Target, DUF6970 domain-containing protein from Bacteroidota: MQTLIKKFEAEKVQNPPRSIYSYTYKSKTVYYVTAPCCDFFTDLYDENCNLIGHPDGGFTGKGDMKMPDFEKEKSNEKLIWTDSRK
Starting antibody, heavy and light variable domains, each numbered sequentially from its first residue: VH: QVQLPESGPRLVKPSETLSLTCSVSGESSSNSVNDYTWIRQHPGKGLEWIGNINDDGRTNYSPSLKTRLTISIDTSKNQFYLRLNSATAADTAVYYCARYQSIQEEPGGPLPVSAVWGQGTTVTVSS VL: DIVMTQSPLSLPVTPGEPASISCRSSQSLVNSIGTNFLDWYLQKPGQSPQLLIYLASRRFSGVPDRFSGSGSGTYFTLKISRVEAEDVGVYYCMQHYSDSYTFGQGTKVEIK

Backbone model:
Amino acid sequence: MQTLIKKFEAEKVQNPPRSIYSYTYKSKTVYYVTAPCCDFFTDLYDENCNLIGHPDGGFTGKGDMKMPDFEKEKSNEKLIWTDSRK
Amino acid sequence: QVQLPESGPRLVKPSETLSLTCSVSGESSSNSVNDYTWIRQHPGKGLEWIGNINDDGRTNYSPSLKTRLTISIDTSKNQFYLRLNSATAADTAVYYCARYQSIQEEPGGPLPVSAVWGQGTTVTVSS
Amino acid sequence: DIVMTQSPLSLPVTPGEPASISCRSSQSLVNSIGTNFLDWYLQKPGQSPQLLIYLASRRFSGVPDRFSGSGSGTYFTLKISRVEAEDVGVYYCMQHYSDSYTFGQGTKVEIK
């Protein structure tokens, strides 16, 4: 998780700035990264910071459709980090 | 671009199967996410969603039609199909196919979005 | 099924003036992150439907900026700031929040 934050801090700041949320999904902690707007996919990472899919965004708003149950089954939302840069 | 269905009878007898093919012209990318959709319009009426099929083969069907309905895709031919069994006069309509496409993003820029419809195919169910 | 109810069903317009169409859903169309699964289409006479607005407020590519969408949850509005003669046709809202998509009844826009 800190590795992922350091990666984003080294990249150009997103507009609006990136946020990372944690959720419980299928009894595991996952990390959700926000997108600039609805025409972009959001990113979902596993506990080991491996990209596992794109739950939201795109034209349909349903991302890559690899996790159709994410909206219903996610729980325990916590804000982990927001990029403070402008 | 999506081509209109070229095959399938424009006249279907009651109790027989209505079958349509939609050919999708143009390139598809391994980085894209697609929704392949059938919609119909009865004479003088509004639009009715029939169903869709996604890249992963998952289908969703209108509840009023699902017991008679099959939607399938052949990616090697760039075609998707509609089969509606046990046709009745109530199935007389213009049938549209459509493709909605989102391209999976590499980090960085915005994605092009495509929503392409066929021109529609009139199917009449009559004895 | 989620029922979509449009108002008005018929809308005579004078070119150059604004127009507004509403769409109400029997269930909320917004998810936990604020995405509204409501699209607007126009079917011009003799043509296939064309997408105008997706996800309640996003203008599709090539759609003039006189078209705008707004709303959230169960109530949505399509506005045309200055109607042009080419804007005639039937306007439909469609929800894709559920696995079973549904259209509104349509609003016929025509010149007075």
């Amino acid at each position: 998780m800190q590795t992922l934050i350091k990666k984003f801090e080294a990249e150009k700041v997103q507009n609006p700035p990136r946020s990372i949320y944690s959720y419980t999904y299928k009894s595991k902690t996952v990390y959700y990264v926000t997108a600039p707007c609805c025409d972009f996919f959001t990113d979902l990472y596993d506990e080991n910071c491996n990209l596992i899919g794109h739950p939201d965004g795109g034209f349909t708003g349903k991302g890559d459709m690899k996790m159709p149950d994410f909206e219903k089954e996610k729980s325990n939302e916590k804000l982990i980090w927001t990029d403070s840069r402008k | 671009q999506v081509q209109l269905p070229e095959s399938g009878p424009r006249l279907v007898k009651p109790s027989e199967t209505l079958s349509l093919t939609c050919s999708v012209s143009g390139e598809s990318s391994s980085n894209s996410v697609n929704d392949y959709t059938w919609i119909r319009q009865h004479p003088g009426k509004g639009l009715e969603w029939i169903g869709n099929i996604n890249d992963d083969g998952r289908t969703n069907y209108s509840p009023s039609l699902k017991t008679r309905l099959t939607i399938s895709i052949d990616t090697s031919k760039n075609q998707f199909y509609l089969r509606l069994n046990s046709a009745t006069a109530a199935d007389t309509a213009v049938y549209y196919c459509a493709r909605y496409q989102s391209i999976q993003e590499e980090p960085g820029g915005p994605l092009p979005v495509s929503a392409v419809w066929g021109q529609g195919t009139t199917v009449t169910v009559s004895s | 099924d989620i029922v979509m109810t449009q108002s008005p069903l018929s809308l005579p317009v004078t070119p150059g003036e604004p127009a507004s169409i509403s769409c109400r859903s029997s269930q909320s169309l917004v998810n936990s992150i604020g995405t509204n699964f409501l699209d607007w289409y126009l079917q011009k006479p003799g043509q296939s439907p064309q997408l105008l607005i997706y996800l309640a407020s996003r203008r599709f590519s090539g759609v003039p900026d006189r078209f705008s969408g707004s709303g959230s949850g169960t109530y949505f509005t399509l506005k045309i700031s200055r109607v042009e003669a080419e804007d005639v046709g039937v306007y439909y809202c469609m929800q894709h929040y559920s696995d079973s998509y549904t259209f509104g009844q349509g609003t016929k826009v025509e010149i007075k």

Every structure and binding outcome here is computed, not measured in a laboratory.

## Design 1: light positions 37 and 101

What happens to binding of the target when the binder carries F to Y at light position 37 and Y to S at light position 101?

Result: Binding probably deteriorates, so the starting antibody remains the parent. Light F37 sits in CDR-L1 against target G61 and K62. Y37 keeps that packing and adds a side-chain H-bond to the backbone of G61. In CDR-L3, Y101 grazes K62, while S101 has no steady contact. Heavy N54 also loses its packing on M65. The smaller S probably offers K62 too little surface, though the two substitutions can't be separated.

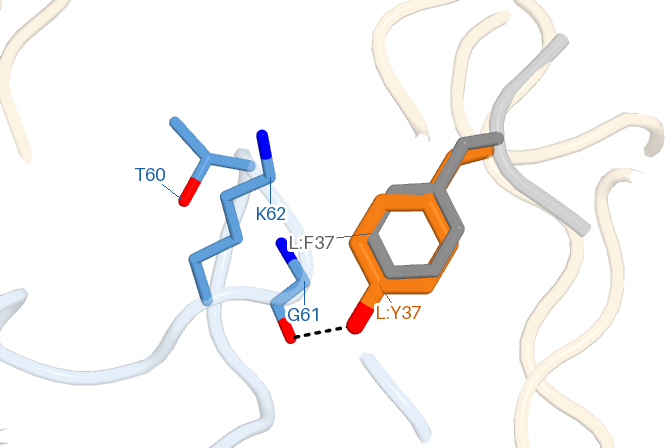
Light F37Y beside target T60, G61 and K62, with the old side chain gray, the new one orange and the target blue. Only one of the repeated predictions is pictured each time, with dashes for its possible hydrogen bonds; the text goes by what most predictions agree on, which may be fewer bonds.

## Design 2: heavy position 104 and light position 37

Is the pair Q to Y at heavy position 104 and F to L at light position 37 something I'd regret ordering, binding-wise?

Result: Probably; predicted binding gets worse, and the parent stands. Heavy Y104, in CDR-H3, gains packing on F41 and H54, where Q104 only brushes F41. Light L37 keeps just a loose touch on T60, G61 and K62. A likely factor is that L lacks the flat aromatic ring F lays against this stretch, but the Y could be at fault too.

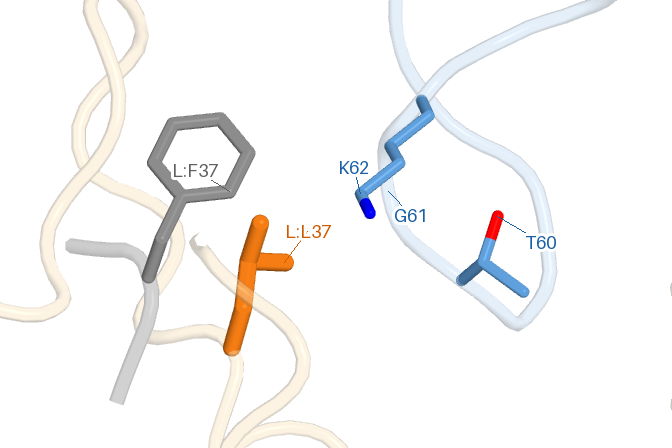
Light F37L beside target T60, G61 and K62.

## Design 3: light positions 32 and 101

Is it true, as my colleague thinks, that the variant with S to N at light position 32 and Y to L at light position 101 binds the target more poorly than the parent? I would value your opinion.

Result: Yes, your colleague is right, and the predicted loss is large. The parent is kept. S32, in CDR-L1, makes a backbone H-bond to E71, and its side chain H-bonds to E71 and K74. The model can't place the new antibody reliably, so there are no new contacts to interpret. N is bulkier than S, which may disturb this polar spot, but L101 changed as well.

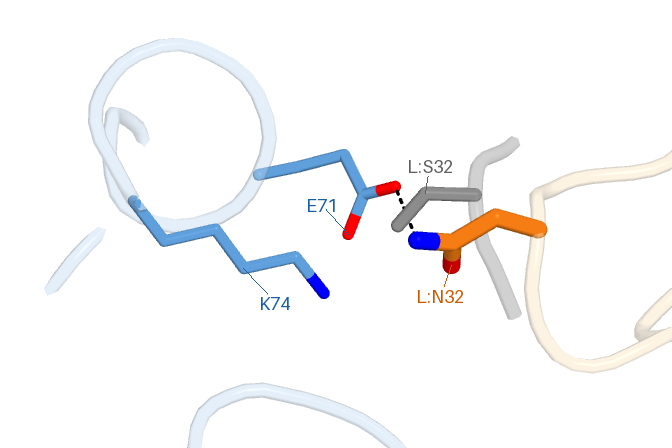
Light S32N near target E71 and K74.

## Design 4: heavy positions 58, 105 and 113

What happens to binding of the target when the binder carries R to N at heavy position 58, E to D at 105 and V to K at 113?

Result: Binding probably improves, and all three substitutions pass into the new parent. V113, in CDR-H3, packs on F59. K113 keeps that packing and adds a salt bridge with D39, a natural match of opposite charges. N58 gives up a slight touch on P68, and position 105 has no steady contact before or after. Heavy D56 also gains a salt bridge with K66. K113 offers the clearest explanation, though it wasn't tested alone.

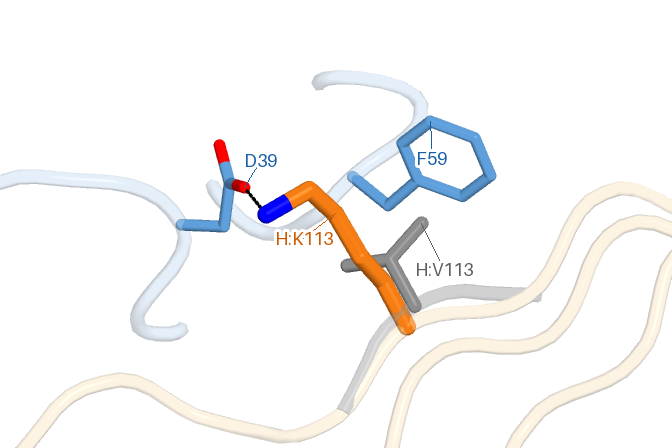
Heavy V113K beside target D39 and F59.

## Design 5: heavy positions 35 and 114, light position 60

Is the set D to E at heavy position 35, S to A at heavy position 114 and F to T at light position 60 something I'd regret ordering, binding-wise?

Result: Not really; predicted binding is about unchanged, so the parent stays. The longer E35 packs on M65, which D35 only grazes, and A114 settles on F59. Against that, T60 loses the packing F60 made on F59 from CDR-L2, and K113 loses both its salt bridge with D39 and its packing on F59. Gains and losses may simply offset each other.

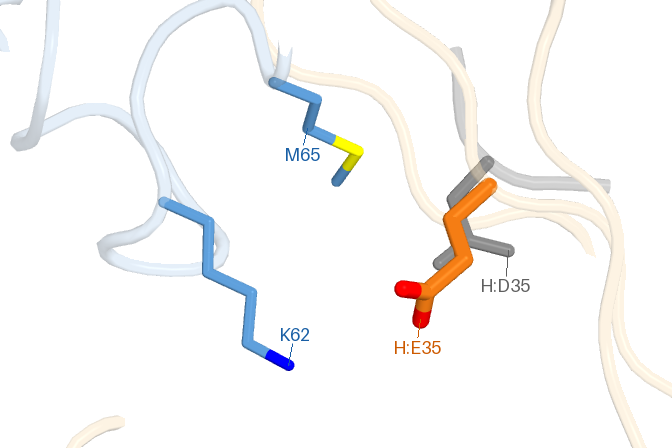
Heavy D35E near target K62 and M65.

## Design 6: heavy positions 102 and 109

Is it true, as my colleague thinks, that the variant with S to D at heavy position 102 and G to S at heavy position 109 binds the target more poorly than the parent? I would value your opinion.

Result: No, it is predicted to bind more strongly, and both substitutions join the parent. S102, in CDR-H3, packs on F41 and H-bonds through its side chain to the backbone of F59. D102 keeps both contacts and also packs on F59. Position 109 merely skims F40 either way. Elsewhere, the side chains of heavy N54 and Q104 gain H-bonds to the backbones of M65 and D39. The larger D probably fills the space by F59 better, though S109 came with it.

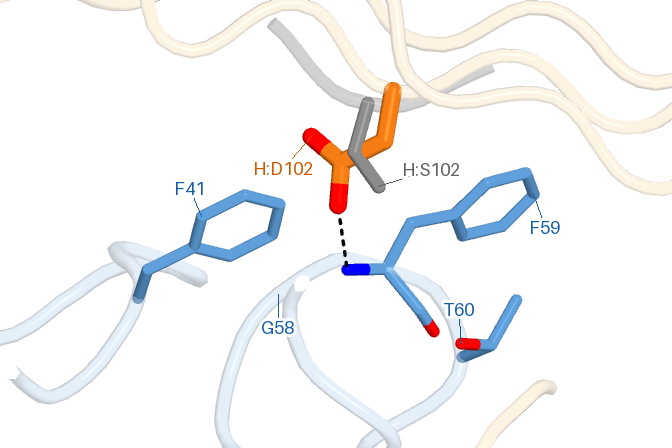
Heavy S102D among target F41, G58, F59 and T60.

## Design 7: light positions 58 and 98

What happens to binding of the target when the binder carries R to K at light position 58 and S to A at light position 98?

Result: Binding probably stays level, and the parent is unchanged. R58, in CDR-L2, forms a salt bridge with D39, and K58 does the same. Position 98, in CDR-L3, has only a faint touch on K62 with either residue. Keeping the positive charge opposite D39 is the likely reason so little changes.

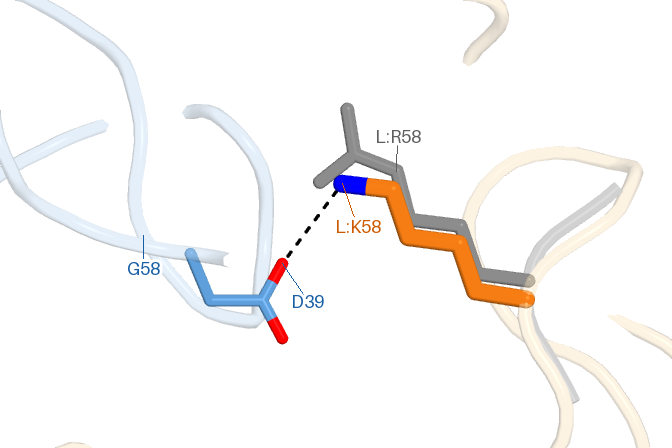
Light R58K near target D39 and G58.

## Design 8: heavy position 102 and light position 54

Is the pair D to E at heavy position 102 and Y to H at light position 54 something I'd regret ordering, binding-wise?

Result: Probably; predicted binding gets far worse, and the parent is kept. E102 holds D102's contacts with F41 and F59 and adds packing on G58. Light Y54, a framework residue, H-bonds to D39 and packs on D39 and F59. H54 still packs on F59 and H-bonds to its backbone, but leaves D39. Heavy N54 and Q104 lose H-bonds to the target backbone as well. The lost D39 contacts may matter, but the extra length of E102 can't be ruled out.

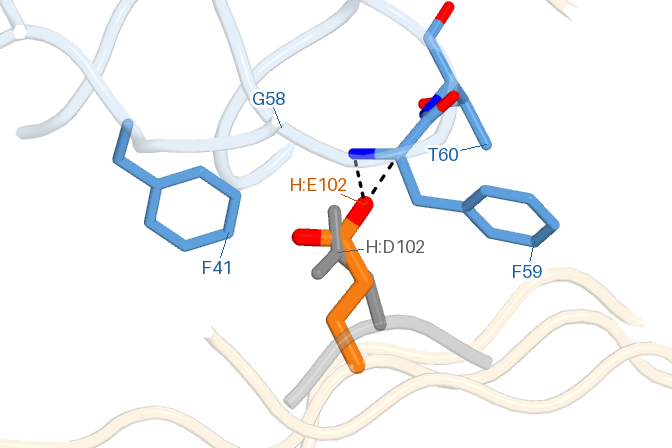
Heavy D102E among target F41, G58, F59 and T60.

## Design 9: heavy positions 34 and 114, light position 60

Is it true, as my colleague thinks, that the variant with N to Y at heavy position 34, S to L at heavy position 114 and F to L at light position 60 binds the target more poorly than the parent? I would value your opinion.

Result: Yes, your colleague is right, by a wide margin in the predictions. The parent holds. The whole antibody shifts on the target, and none of the three new residues keeps a steady contact. Light F60's packing on F59 disappears, as do the salt bridges from heavy D56 to K66 and heavy K113 to D39. Y34 and L114 are much larger than the residues they replace, so crowding is plausible, but no single culprit emerges.

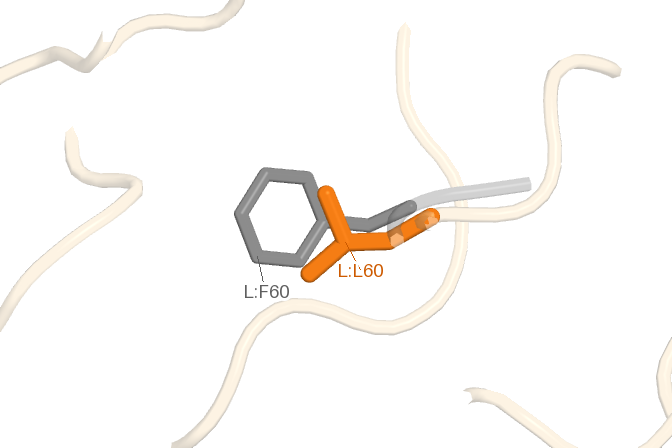
Light F60L, with the old binder laid onto the new pose and no target residue close enough to draw.

## Design 10: heavy positions 104 and 108

What happens to binding of the target when the binder carries Q to Y at heavy position 104 and G to Y at heavy position 108?

Result: Binding probably deteriorates, leaving the parent in place. In this parent, Q104's side chain H-bonds to the backbones of D39 and F41 and packs on F40 and F41. Y104 packs on F41 and H54 but loses those H-bonds. Y108 gains an H-bond to K7. Y can't match both polar ends of Q's amide, which may explain part of the loss.

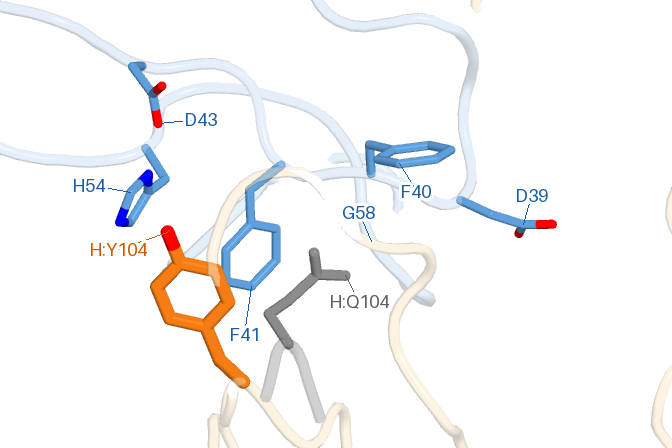
Heavy Q104Y among target D39, F40, F41, D43, H54 and G58.

## Design 11: heavy positions 110 and 115

Is the pair P to Y at heavy position 110 and A to G at heavy position 115 something I'd regret ordering, binding-wise?

Result: Probably; predicted binding gets worse, and the parent remains. Y110 packs on D39 and F40, where P110 has no steady contact. G115 drops A115's packing on F59, and K113 loses its salt bridge with D39. G has no side chain to offer F59, which may outweigh the new aromatic contact.

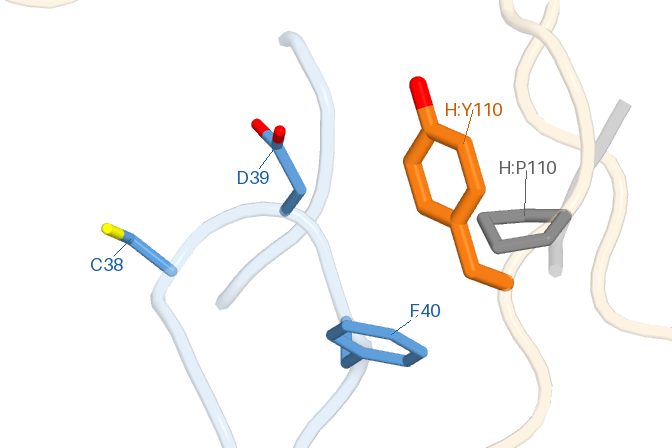
Heavy P110Y beside target C38, D39 and F40.

## Design 12: light positions 55 and 96

Is it true, as my colleague thinks, that the variant with L to Q at light position 55 and H to Y at light position 96 binds the target more poorly than the parent? I would value your opinion.

Result: Yes, your colleague is right, according to the model, so the parent stays. L55, in CDR-L2, packs on T60 and G61. Q55 swaps that for side-chain H-bonds to the backbones of G58 and F59. In CDR-L3, Y96 keeps the backbone H-bond to K62 but packs on T60 instead of K62. Heavy Q104 loses its H-bonds to D39 and F41. Polar Q probably replaces L's greasy contact poorly, though Y96 clouds the reading.

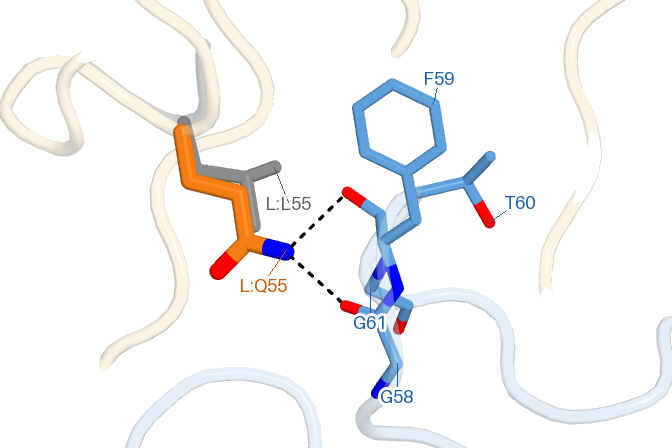
Light L55Q among target G58, F59, T60 and G61.

## Design 13: heavy positions 33, 109 and 113

What happens to binding of the target when the binder carries V to D at heavy position 33, S to T at 109 and K to R at 113?

Result: Binding probably deteriorates, and severely; the parent is retained. R113 preserves K113's packing on D39 and F59 and its salt bridge with D39. D33, in CDR-H1, still lies against F41 and D64, as V33 does. T109 loses a faint touch on F40. Placing a negative D beside the target's negative D64 is a likely problem, although the three substitutions were tried only together.

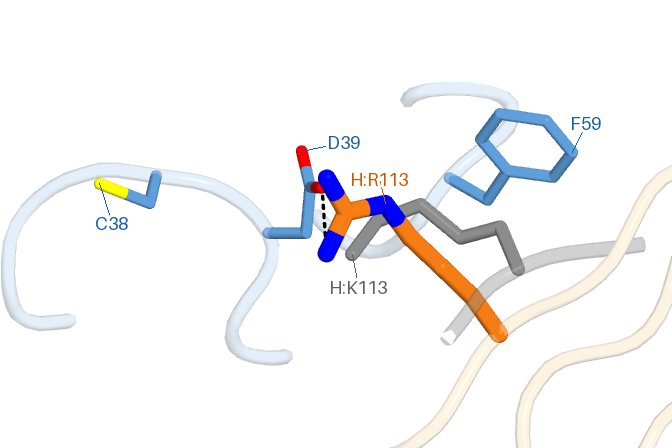
Heavy K113R beside target C38, D39 and F59.

## Design 14: heavy position 104 and light position 58

Is the pair Q to Y at heavy position 104 and R to K at light position 58 something I'd regret ordering, binding-wise?

Result: Probably; predicted binding gets far worse, and the parent survives. Y104 keeps packing on F41 but loses contact with F40 and the H-bonds to the backbones of D39 and F41. K58 now packs on C38 instead of bridging to D39. Since K58 was tolerated in design 7, suspicion leans toward Y104, whose side chain can't replace Q's amide.

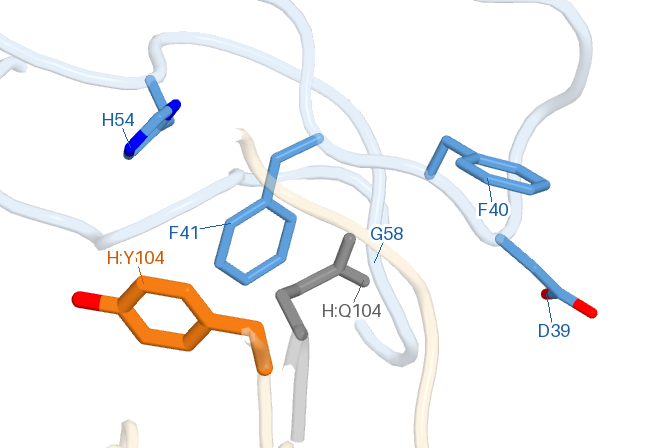
Heavy Q104Y among target D39, F40, F41, H54 and G58.

## Design 15: heavy position 110, light positions 35 and 60

Is it true, as my colleague thinks, that the variant with P to V at heavy position 110, T to G at light position 35 and F to Y at light position 60 binds the target more poorly than the parent? I would value your opinion.

Result: Yes, your colleague is right, and the predicted drop is large. The parent is kept. V110 gains packing on F40, Y60 still packs on F59, and G35 loses only a glancing touch on G61. Heavy Q104 trades its H-bonds to D39 and F41 for one to H54. That loss fits the outcome, but the contacts don't show which substitution causes it.

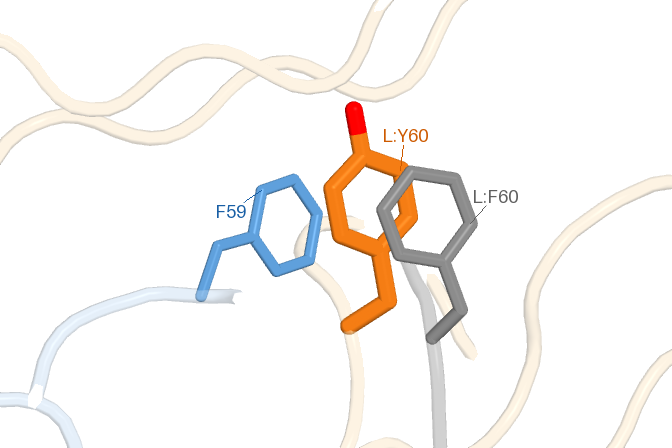
Light F60Y beside target F59.

## Design 16: heavy position 108 and light position 55

What happens to binding of the target when the binder carries G to N at heavy position 108 and L to V at light position 55?

Result: Binding probably deteriorates sharply, so the parent stands. N108 gains H-bonds to E11 and R18. V55 packs on C38 and gives up L55's contacts with T60 and G61. Heavy N54 and Q104 also lose H-bonds to the backbones of M65 and D39. V is shorter than L and may not fill the same space, though N108 may contribute.

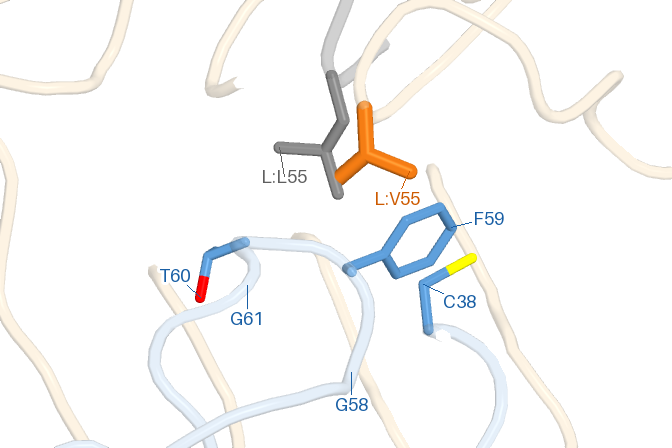
Light L55V among target C38, G58, F59, T60 and G61.

## The best design

The best design is the parent from design 6: the starting antibody with heavy R58N, S102D, E105D, G109S and V113K, and an unchanged light chain. It is predicted to bind far better than the start.

Final antibody: VH: QVQLPESGPRLVKPSETLSLTCSVSGESSSNSVNDYTWIRQHPGKGLEWIGNINDDGNTNYSPSLKTRLTISIDTSKNQFYLRLNSATAADTAVYYCARYQDIQDEPGSPLPKSAVWGQGTTVTVSS VL: DIVMTQSPLSLPVTPGEPASISCRSSQSLVNSIGTNFLDWYLQKPGQSPQLLIYLASRRFSGVPDRFSGSGSGTYFTLKISRVEAEDVGVYYCMQHYSDSYTFGQGTKVEIK

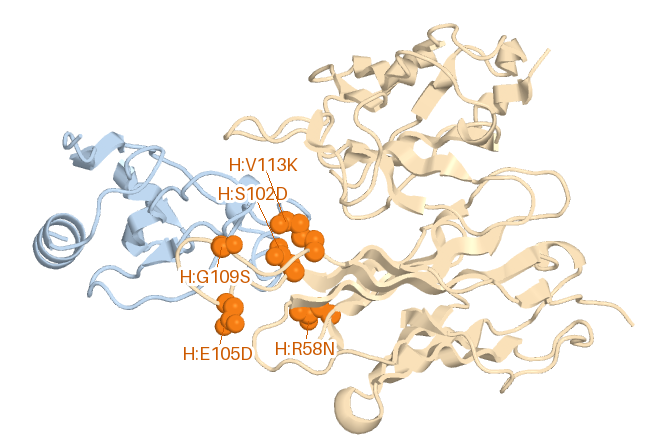
The whole final complex, with the target pale blue, the binder pale orange and the side chains that differ from the start as orange spheres.

## What this target wants from a binder

The target presents aromatic F40, F41 and F59 among charged D39, K62, K66 and E71. The predictions favor a binder that covers the rings and answers the charges.

On the heavy chain, they favor D at 102, beside F41 and F59, and K at 113, beside F59 and D39. Both arrived with other substitutions, and design 5 stays level without K113's salt bridge, so that bridge isn't the whole story. Q at 104 looks worth keeping: Y there appears in three weaker designs, always with a partner. A small hydrophobic V at 33 looks safer than an acid near D64. N54 and D56, never varied, reach M65 and K66.

On the light chain, the predictions favor F at 37, L at 55 and small, polar S at 32; every replacement tried there sits in a weaker design, though never alone. Y at 54 serves both D39 and F59. Position 58 seems to need a positive charge, with R the steadier choice. Position 60 is unsettled: T was tolerated in one combination, while L and Y fell in others.

What to avoid, with the same caution, is trimming side chains that cover F59 through G61, adding negative charge near D64, or trading Q104's paired H-bonds for bulk. A new contact alone is a poor guide, since several weaker designs gained one.